# Designing a nanobody against a Pseudomonas Arm DNA-binding domain-containing protein

The target is an Arm DNA-binding domain-containing protein from Pseudomonas: MVLTNTAVRHARPRAKNYTLPDFDGLALFVNTKGTKSWHFRFSWAGKQPRISLGTYPEIGLRDARALTTVFLRAADNKFTSHVFRNG

The starting nanobody, numbered sequentially along its chain, is: QVQLAETGGGLVQPGGARTLSCAASESSYIIYNMGWYRQAPGKPRELVAEIYSFMPPNYGDSLKGRFTISRDNAANTVNLQMNNLAPEDTALYYCNARALRDGETYDYWGQGTQVTVSS

Computed backbone of the complex, before any changes:
């Protein structure tokens, strides 16, 4: 199931931290205080790292999705491109 | 618009060290990548270092671990620590920021700060 702006806006804190998934590894992380953070998880070198893209509402759903695309492409380049030969 | 303020350039002796700093000022853009590029006279601009918000840094081929990029705990500031500087590191160093607003990406460049390594 993918997120909507309404679902993001109306997500409420629960007794435990939880996530609401979108697609391409993007999810909204909601902590017990009600802070909403965009998390991005991807597969790289046999691992599944998770990174924070920032918080809602400073970053809305559209921008979180655009960031996900940017980071997917950067991760692919780092894995498959000559850029990882630096250093 | 994103405005970039570069500091830290100047004259340095071979073997010396220098830290470049770049602060981005803006309120409506998401800055997802910051980096340093350099250009010596008669040469193409080349990547020195870049850092995405939450990924490991990436470095240019010719630097071999002498340079370190880091993000300040204050948002939108990036530092380049340059160690064991040599005359071939003499160049105009440019700060770059890649930013996003309303789903669109943009590149912004600083004016450049000169680093000169002379014996």
């Amino acid at each position: 199931m993918v997120l909507t702006n309404t679902a993001v806006r109306h997500a409420r804190p629960r007794a435990k931290n939880y996530t609401l998934p979108d697609f391409d590894g993007l999810a909204l992380f909601v902590n017990t205080k009600g802070t909403k953070s965009w998390h991005f998880r991807f597969s790289w070198a046999g691992k599944q790292p998770r990174i924070s893209l920032g918080t809602y509402p400073e970053i809305g759903l559209r921008d979180a999705r655009a960031l996900t695309t940017v980071f997917l492409r950067a991760a692919d380049n780092k894995f498959t491109s000559h850029v990882f030969r630096n250093g | 618009q994103v405005q970039l303020a570069e500091t830290g350039g100047g004259l340095v002796q071979p073997g010396g060290a220098r830290t470049l700093s770049c602060a981005a000022s803006e309120s409506s853009y998401i800055i997802y990548n910051m980096g340093w590029y350099r250009q010596a006279p008669g040469k193409p601009r080349e990547l020195v270092a870049e850092i995405y918000s939450f990924m490991p840094p990436n470095y240019g081929d010719s630097l071999k671990g002498r340079f370190t990029i880091s993000r300040d705990n204050a948002a939108n500031t990036v530092n380049l620590q340059m160690n064991n500087l040599a005359p071939e590191d003499t160049a105009l160093y440019y700060c770059n920021a890649r930013a996003l607003r309303d789903g669109e990406t943009y590149d912004y460049w600083g004016q450049g700060t000169q680093v000169t390594v002379s014996s």

All structures and binding effects here are computed, and only experiments could confirm them.

## Candidate 1

Q: What do the mutations N58L/L100H do to the starting nanobody?

A: They are predicted to be strongly deleterious. In the starting binder, N58 in CDR2 only grazes target N86, while L100 in CDR3 rests against D63 and A66 on a target helix. The candidate has no reliable binding pose. A polar histidine may fit this patch less well than leucine, but either mutation could be responsible.

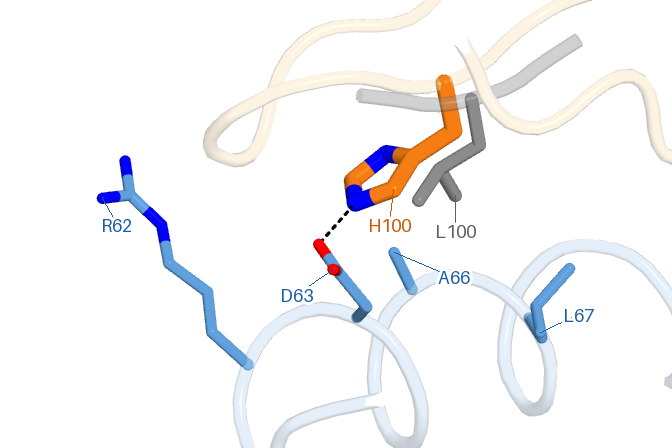
Binder L100H near target R62, D63, A66 and L67, with the old side chain gray, the new one orange and target residues blue. Throughout, dashed lines are the polar contacts of just the one model drawn; a bond that most other predictions lack is treated as absent in the text.

## Candidate 2

Q: How does I30V/G103E compare with the start?

A: It comes out far behind in the prediction and cannot be placed confidently on the target. The original I30 in CDR1 nestles against target I59, D63 and L67, and G103 in CDR3 makes a backbone hydrogen bond to target D63. Glutamate could repel that aspartate or restrict the loop's shape.

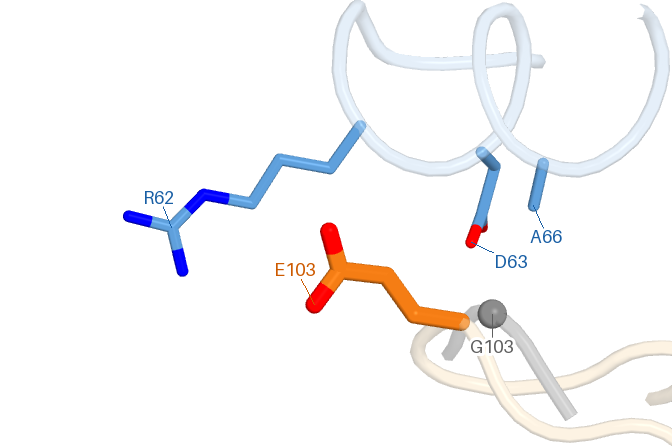
Binder G103E beside target R62, D63 and A66.

## Candidate 3

Q: What happens with S53Y/P56N, both in CDR2?

A: The pair is predicted to be neutral and is not kept. Binder position 53 trades a faint contact with target F71 for one with L53. Binder P56 lies against target K78 and makes a backbone hydrogen bond to it, whereas asparagine merely brushes target R85. The nanobody shifts, which may offset that loss.

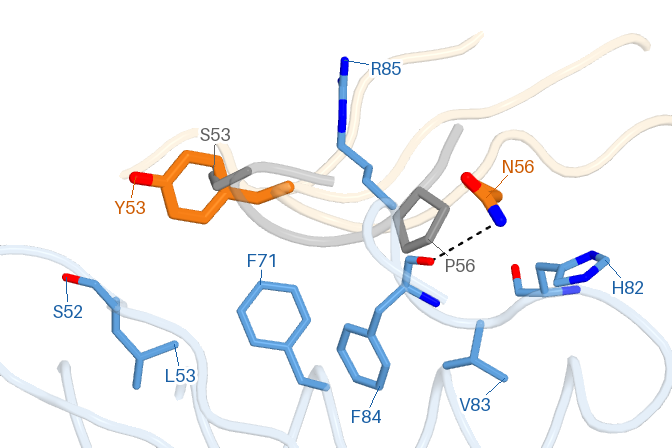
Binder S53Y/P56N with target residues including L53, F71 and R85.

## Candidate 4

Q: How does the nanobody fare with I30R/G103T?

A: It is predicted to bind much more weakly, and no convincing complex emerges. Arginine brings a long, charged side chain to the target's hydrophobic I59 and L67. Threonine adds a branched side chain where the binder's backbone bonds to target D63. Either could disrupt the fit.

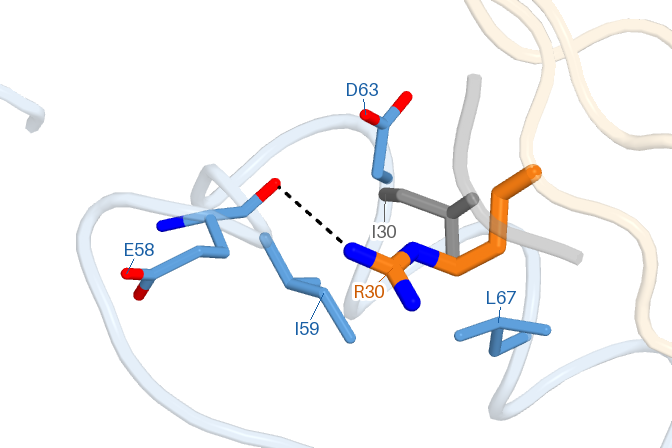
Binder I30R among target E58, I59, D63 and L67.

## Candidate 5

Q: What is the effect of N58F/T105V?

A: Predicted binding is about the same, so the start remains the best design so far. The binder's new F58 ring lies against target K78 and F84, and binder E50 gains a salt bridge to K78. In CDR3, V105 skims target V70 just as threonine does. The contacts do not explain why the additions bring no clear gain.

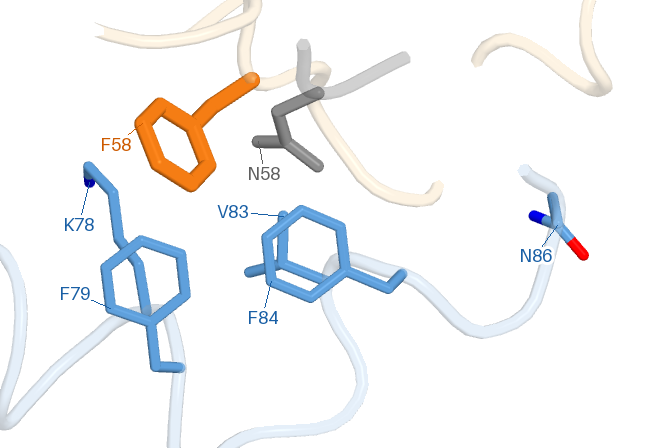
Binder N58F near target K78, F79, V83, F84 and N86.

## Candidate 6

Q: What does Y32D/R101W do to binding?

A: It is expected to hurt badly, leaving no dependable pose. Binder Y32 in CDR1 covers target L67, V70 and F71, while R101 in CDR3 hardly reaches target D63. Swapping an aromatic ring for a small acid on a hydrophobic surface is a likely cause, though neither mutation is tested alone.

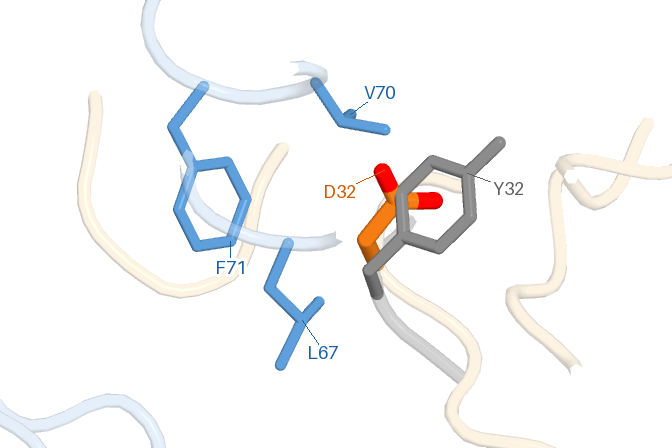
Binder Y32D facing target L67, V70 and F71.

## Candidate 7

Q: Where does I30L/L100K stand against the best design so far?

A: The prediction puts it far behind, with its placement uncertain. Leucine is hydrophobic like binder I30 but branches differently, which might alter the fit against target I59. Lysine at binder position 100 could in principle pair with target D63, but it may sacrifice leucine's nonpolar contact with target A66.

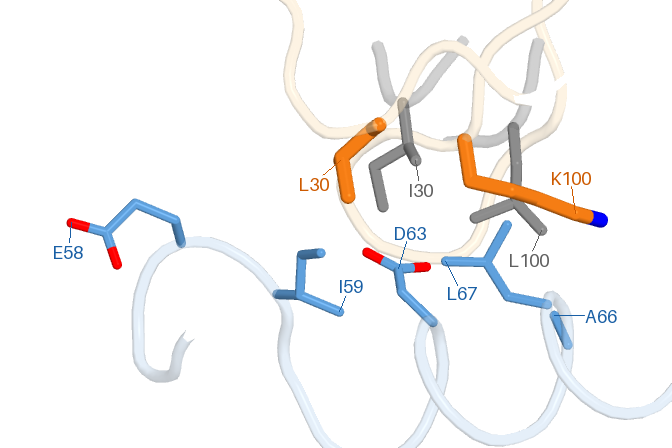
Binder I30L/L100K with target E58, I59, D63, A66 and L67.

## Candidate 8

Q: What follows from F54Y/Y59Q in CDR2?

A: The candidate comes out level in the prediction and is set aside. Binder F54 leans on I51 and L53 in a target strand. Tyrosine retains the L53 contact in a shifted pose, suggesting that the extra hydroxyl is tolerated. Binder position 59 has no lasting contact with the target before or after.

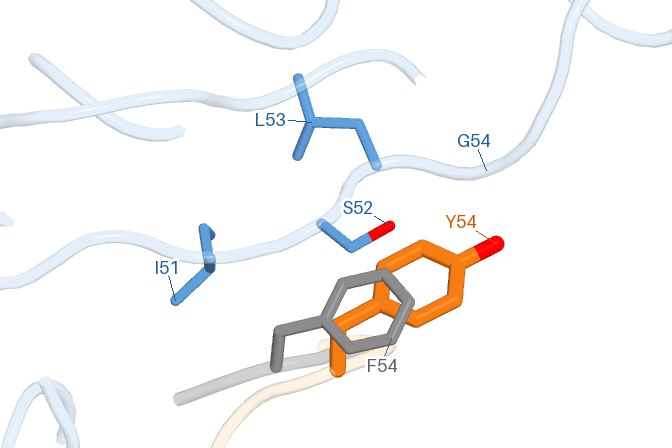
Binder F54Y alongside target I51, S52, L53 and G54.

## Candidate 9

Q: How does Y52H/R101E perform?

A: It is predicted to bind worse. Binder Y52 in CDR2 spans target V70, F71 and A74, but the pose moves and histidine retains only F71. The smaller, more polar ring probably covers this hydrophobic patch less well. Binder E101 stays at the edge of target D63, where its negative charge could also cost something.

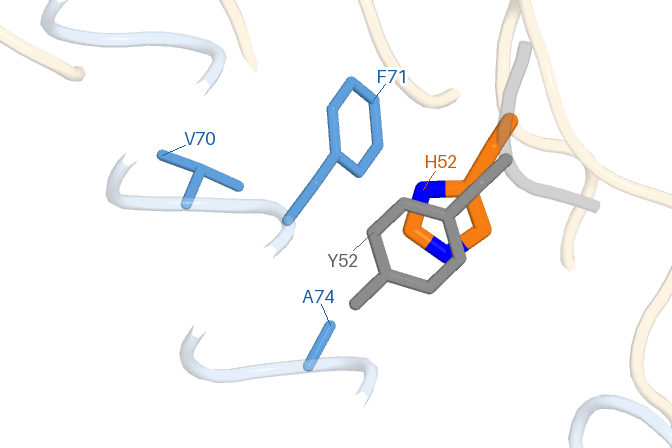
Binder Y52H next to target V70, F71 and A74.

## Candidate 10

Q: What is the outcome of I30T/L100F?

A: These mutations are expected to hurt greatly, and the model finds no trustworthy arrangement. Threonine puts a hydroxyl where binder I30 meets target I59 and L67. Phenylalanine keeps binder position 100 hydrophobic but may be too bulky against target D63 and A66.

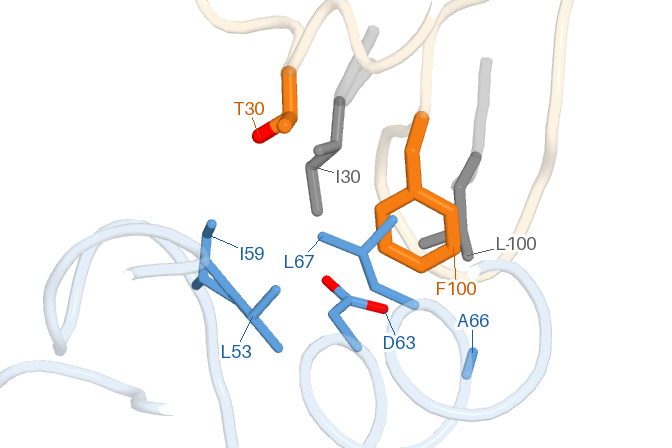
Binder I30T/L100F near target L53, I59, D63, A66 and L67.

## Candidate 11

Q: What happens when CDR3 carries L100N/D102S?

A: Much weaker binding is predicted, without a credible pose. Binder D102 sits close to the like-charged target D63, so serine might seem a relief. However, D102 also makes backbone hydrogen bonds to target R62 and D63. Serine may change that loop geometry, or polar asparagine may fail to replace leucine's packing.

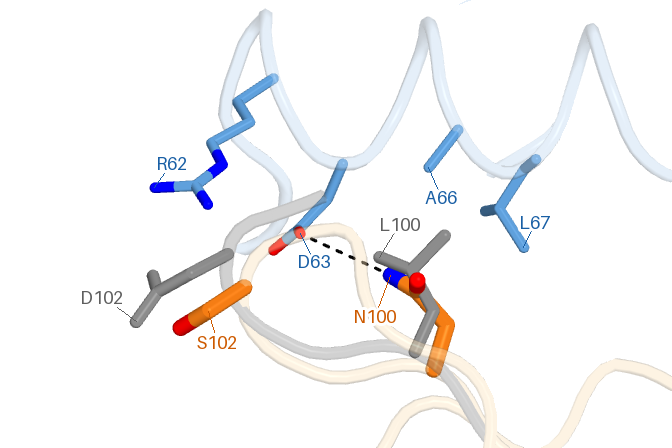
Binder L100N/D102S beside target R62, D63, A66 and L67.

## Candidate 12

Q: How does L100F/G103P affect binding?

A: It is predicted to be highly deleterious, and the complex is left uncertain. Proline stiffens the backbone and lacks an amide hydrogen, so it could break the bond between binder G103 and target D63. L100F, shared with candidate 10, may also contribute.

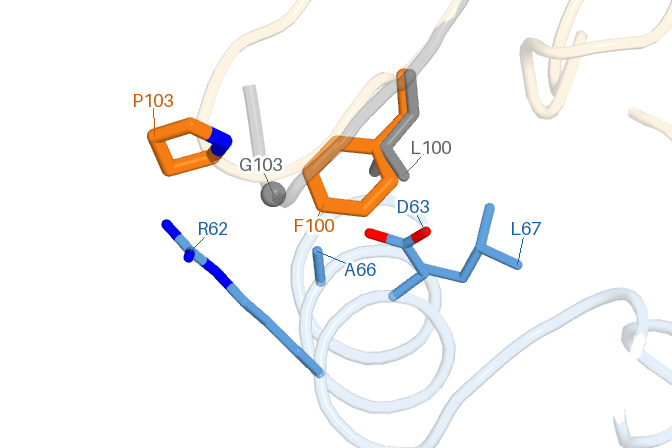
Binder L100F/G103P laid onto the earlier design's pose, with target R62, D63, A66 and L67.

## Candidate 13

Q: What does S53R/T105D bring?

A: Its predicted effect is neutral, and the starting sequence still stands. Binder R53 grazes target F71 as serine does, while D105 loses threonine's light touch on target V70. The pose moves, taking binder L100 off target D63. Both mutated positions seem peripheral enough to accept a charge.

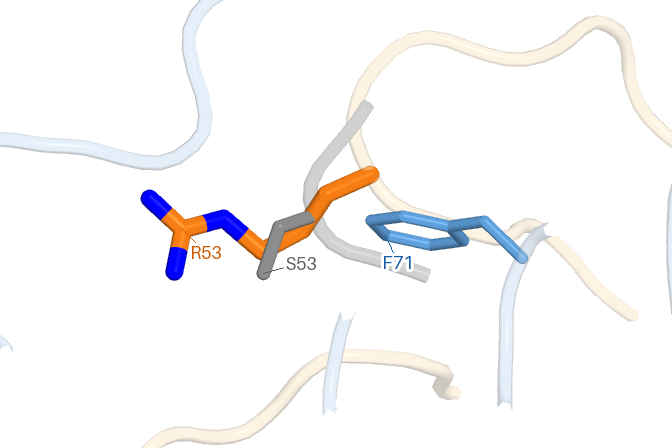
Binder S53R near target F71.

## Candidate 14

Q: How does the nanobody fare with N58F/T105E?

A: It is predicted to bind more tightly and becomes the best design so far, so both mutations carry forward. Binder position 58 goes from brushing target N86 to resting on K78, and position 105 exchanges its faint contact with target V70 for a salt bridge to R73. The pose shifts, and binder L100 leaves target D63.

Candidate 5 differs only in having valine at 105, which points to glutamate as the source of the gain, at least alongside F58. The aspartate of candidate 13 may be too short to reach target R73.

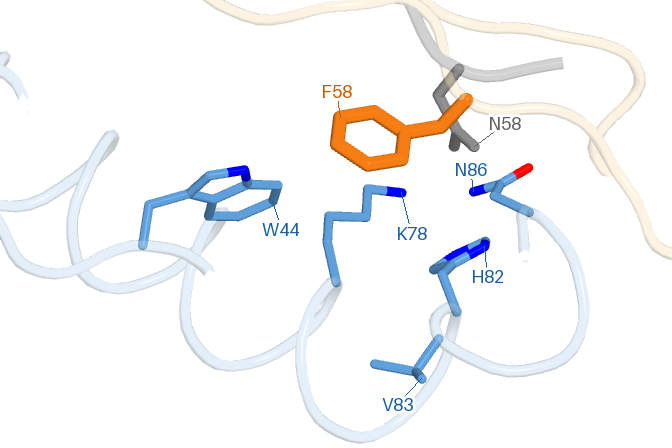
Binder N58F with target W44, K78, H82, V83 and N86.

## Candidate 15

Q: What happens when F54M/L100W is added to this design?

A: The candidate falls far behind in the prediction and is dropped. In the best design so far, binder F54 contacts target I51, L53 and F71, and binder L100 sits on target A66 and L67. No reliable pose remains after mutation. Methionine gives up a flat aromatic face, and tryptophan may crowd the helix.

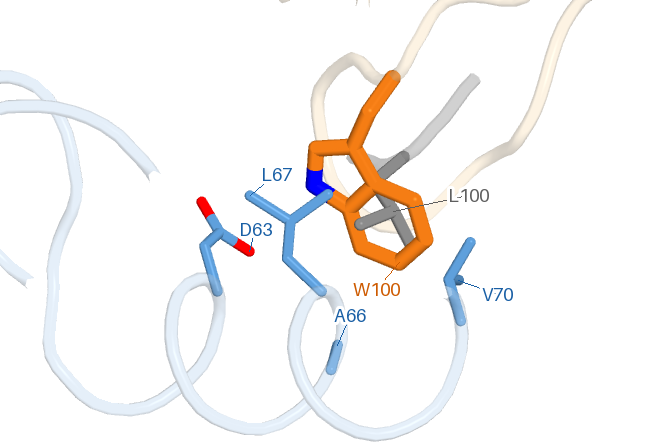
Binder L100W facing target D63, A66, L67 and V70.

## Candidate 16

Q: What does I30V/S53I do to the best design so far?

A: The pair is predicted to be beneficial and is kept. Binder V30 preserves isoleucine's contacts with target I59 and D63. Binder S53 has no steady partner, whereas I53 lightly touches the hydrophobic target residues L53, I59 and L67. As the pose adjusts, binder F54 trades target I51 for V70, binder M55 gains target A75, and binder L100 regains target D63.

The benefit may come from this broader repacking, and neither mutation can be credited alone. Valine's acceptance here casts suspicion on G103E in candidate 2, although the surrounding sequence differs.

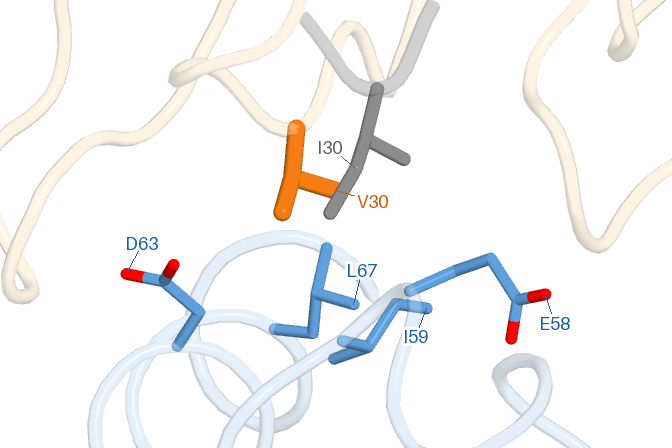
Binder I30V among target E58, I59, D63 and L67.

## The final design

Candidate 16 is the best overall. It carries I30V/S53I/N58F/T105E and is predicted to bind far better than the start, with a confidently modelled interface.

Its sequence is: QVQLAETGGGLVQPGGARTLSCAASESSYVIYNMGWYRQAPGKPRELVAEIYIFMPPFYGDSLKGRFTISRDNAANTVNLQMNNLAPEDTALYYCNARALRDGEEYDYWGQGTQVTVSS

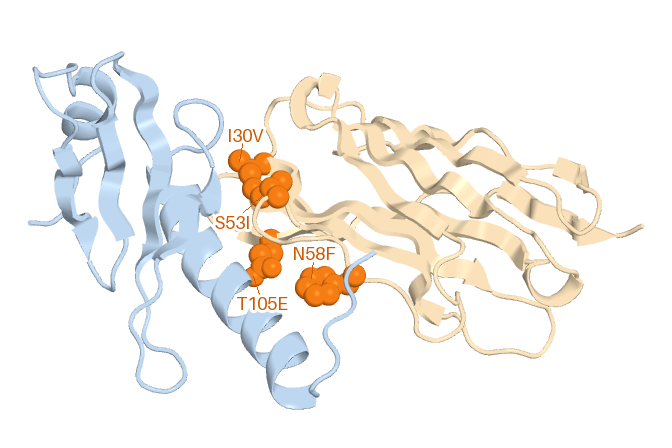
The final complex, with the target pale blue, the binder pale orange and side chains that differ from the start as orange spheres.

## What this target wants from a binder

The predictions favor aromatic and hydrophobic side chains over the target's L53, L67, V70, F71, A74 and A75. Binder Y32, Y52, F54 and M55 supply them. Tyrosine appears acceptable at 54, while candidates with aspartate at 32 or histidine at 52 fall behind.

Around target D63, they favor a compact, branched hydrophobic residue at binder position 30 (valine or isoleucine), leucine at 100, and the backbone hydrogen bonds of D102 and G103. Every candidate altering 100, 102 or 103 is predicted to bind far worse, as are those with arginine, threonine or leucine at 30. These changes look best avoided, though each is tested only in a pair.

At the edges, the predictions favor acids that reach the target's basic residues: binder E105 with target R73, binder E50 with target K78, and the binder's framework D61 with target R85. Binder F58 adds packing against K78, and position 53 accepts varied side chains, with isoleucine in the best design.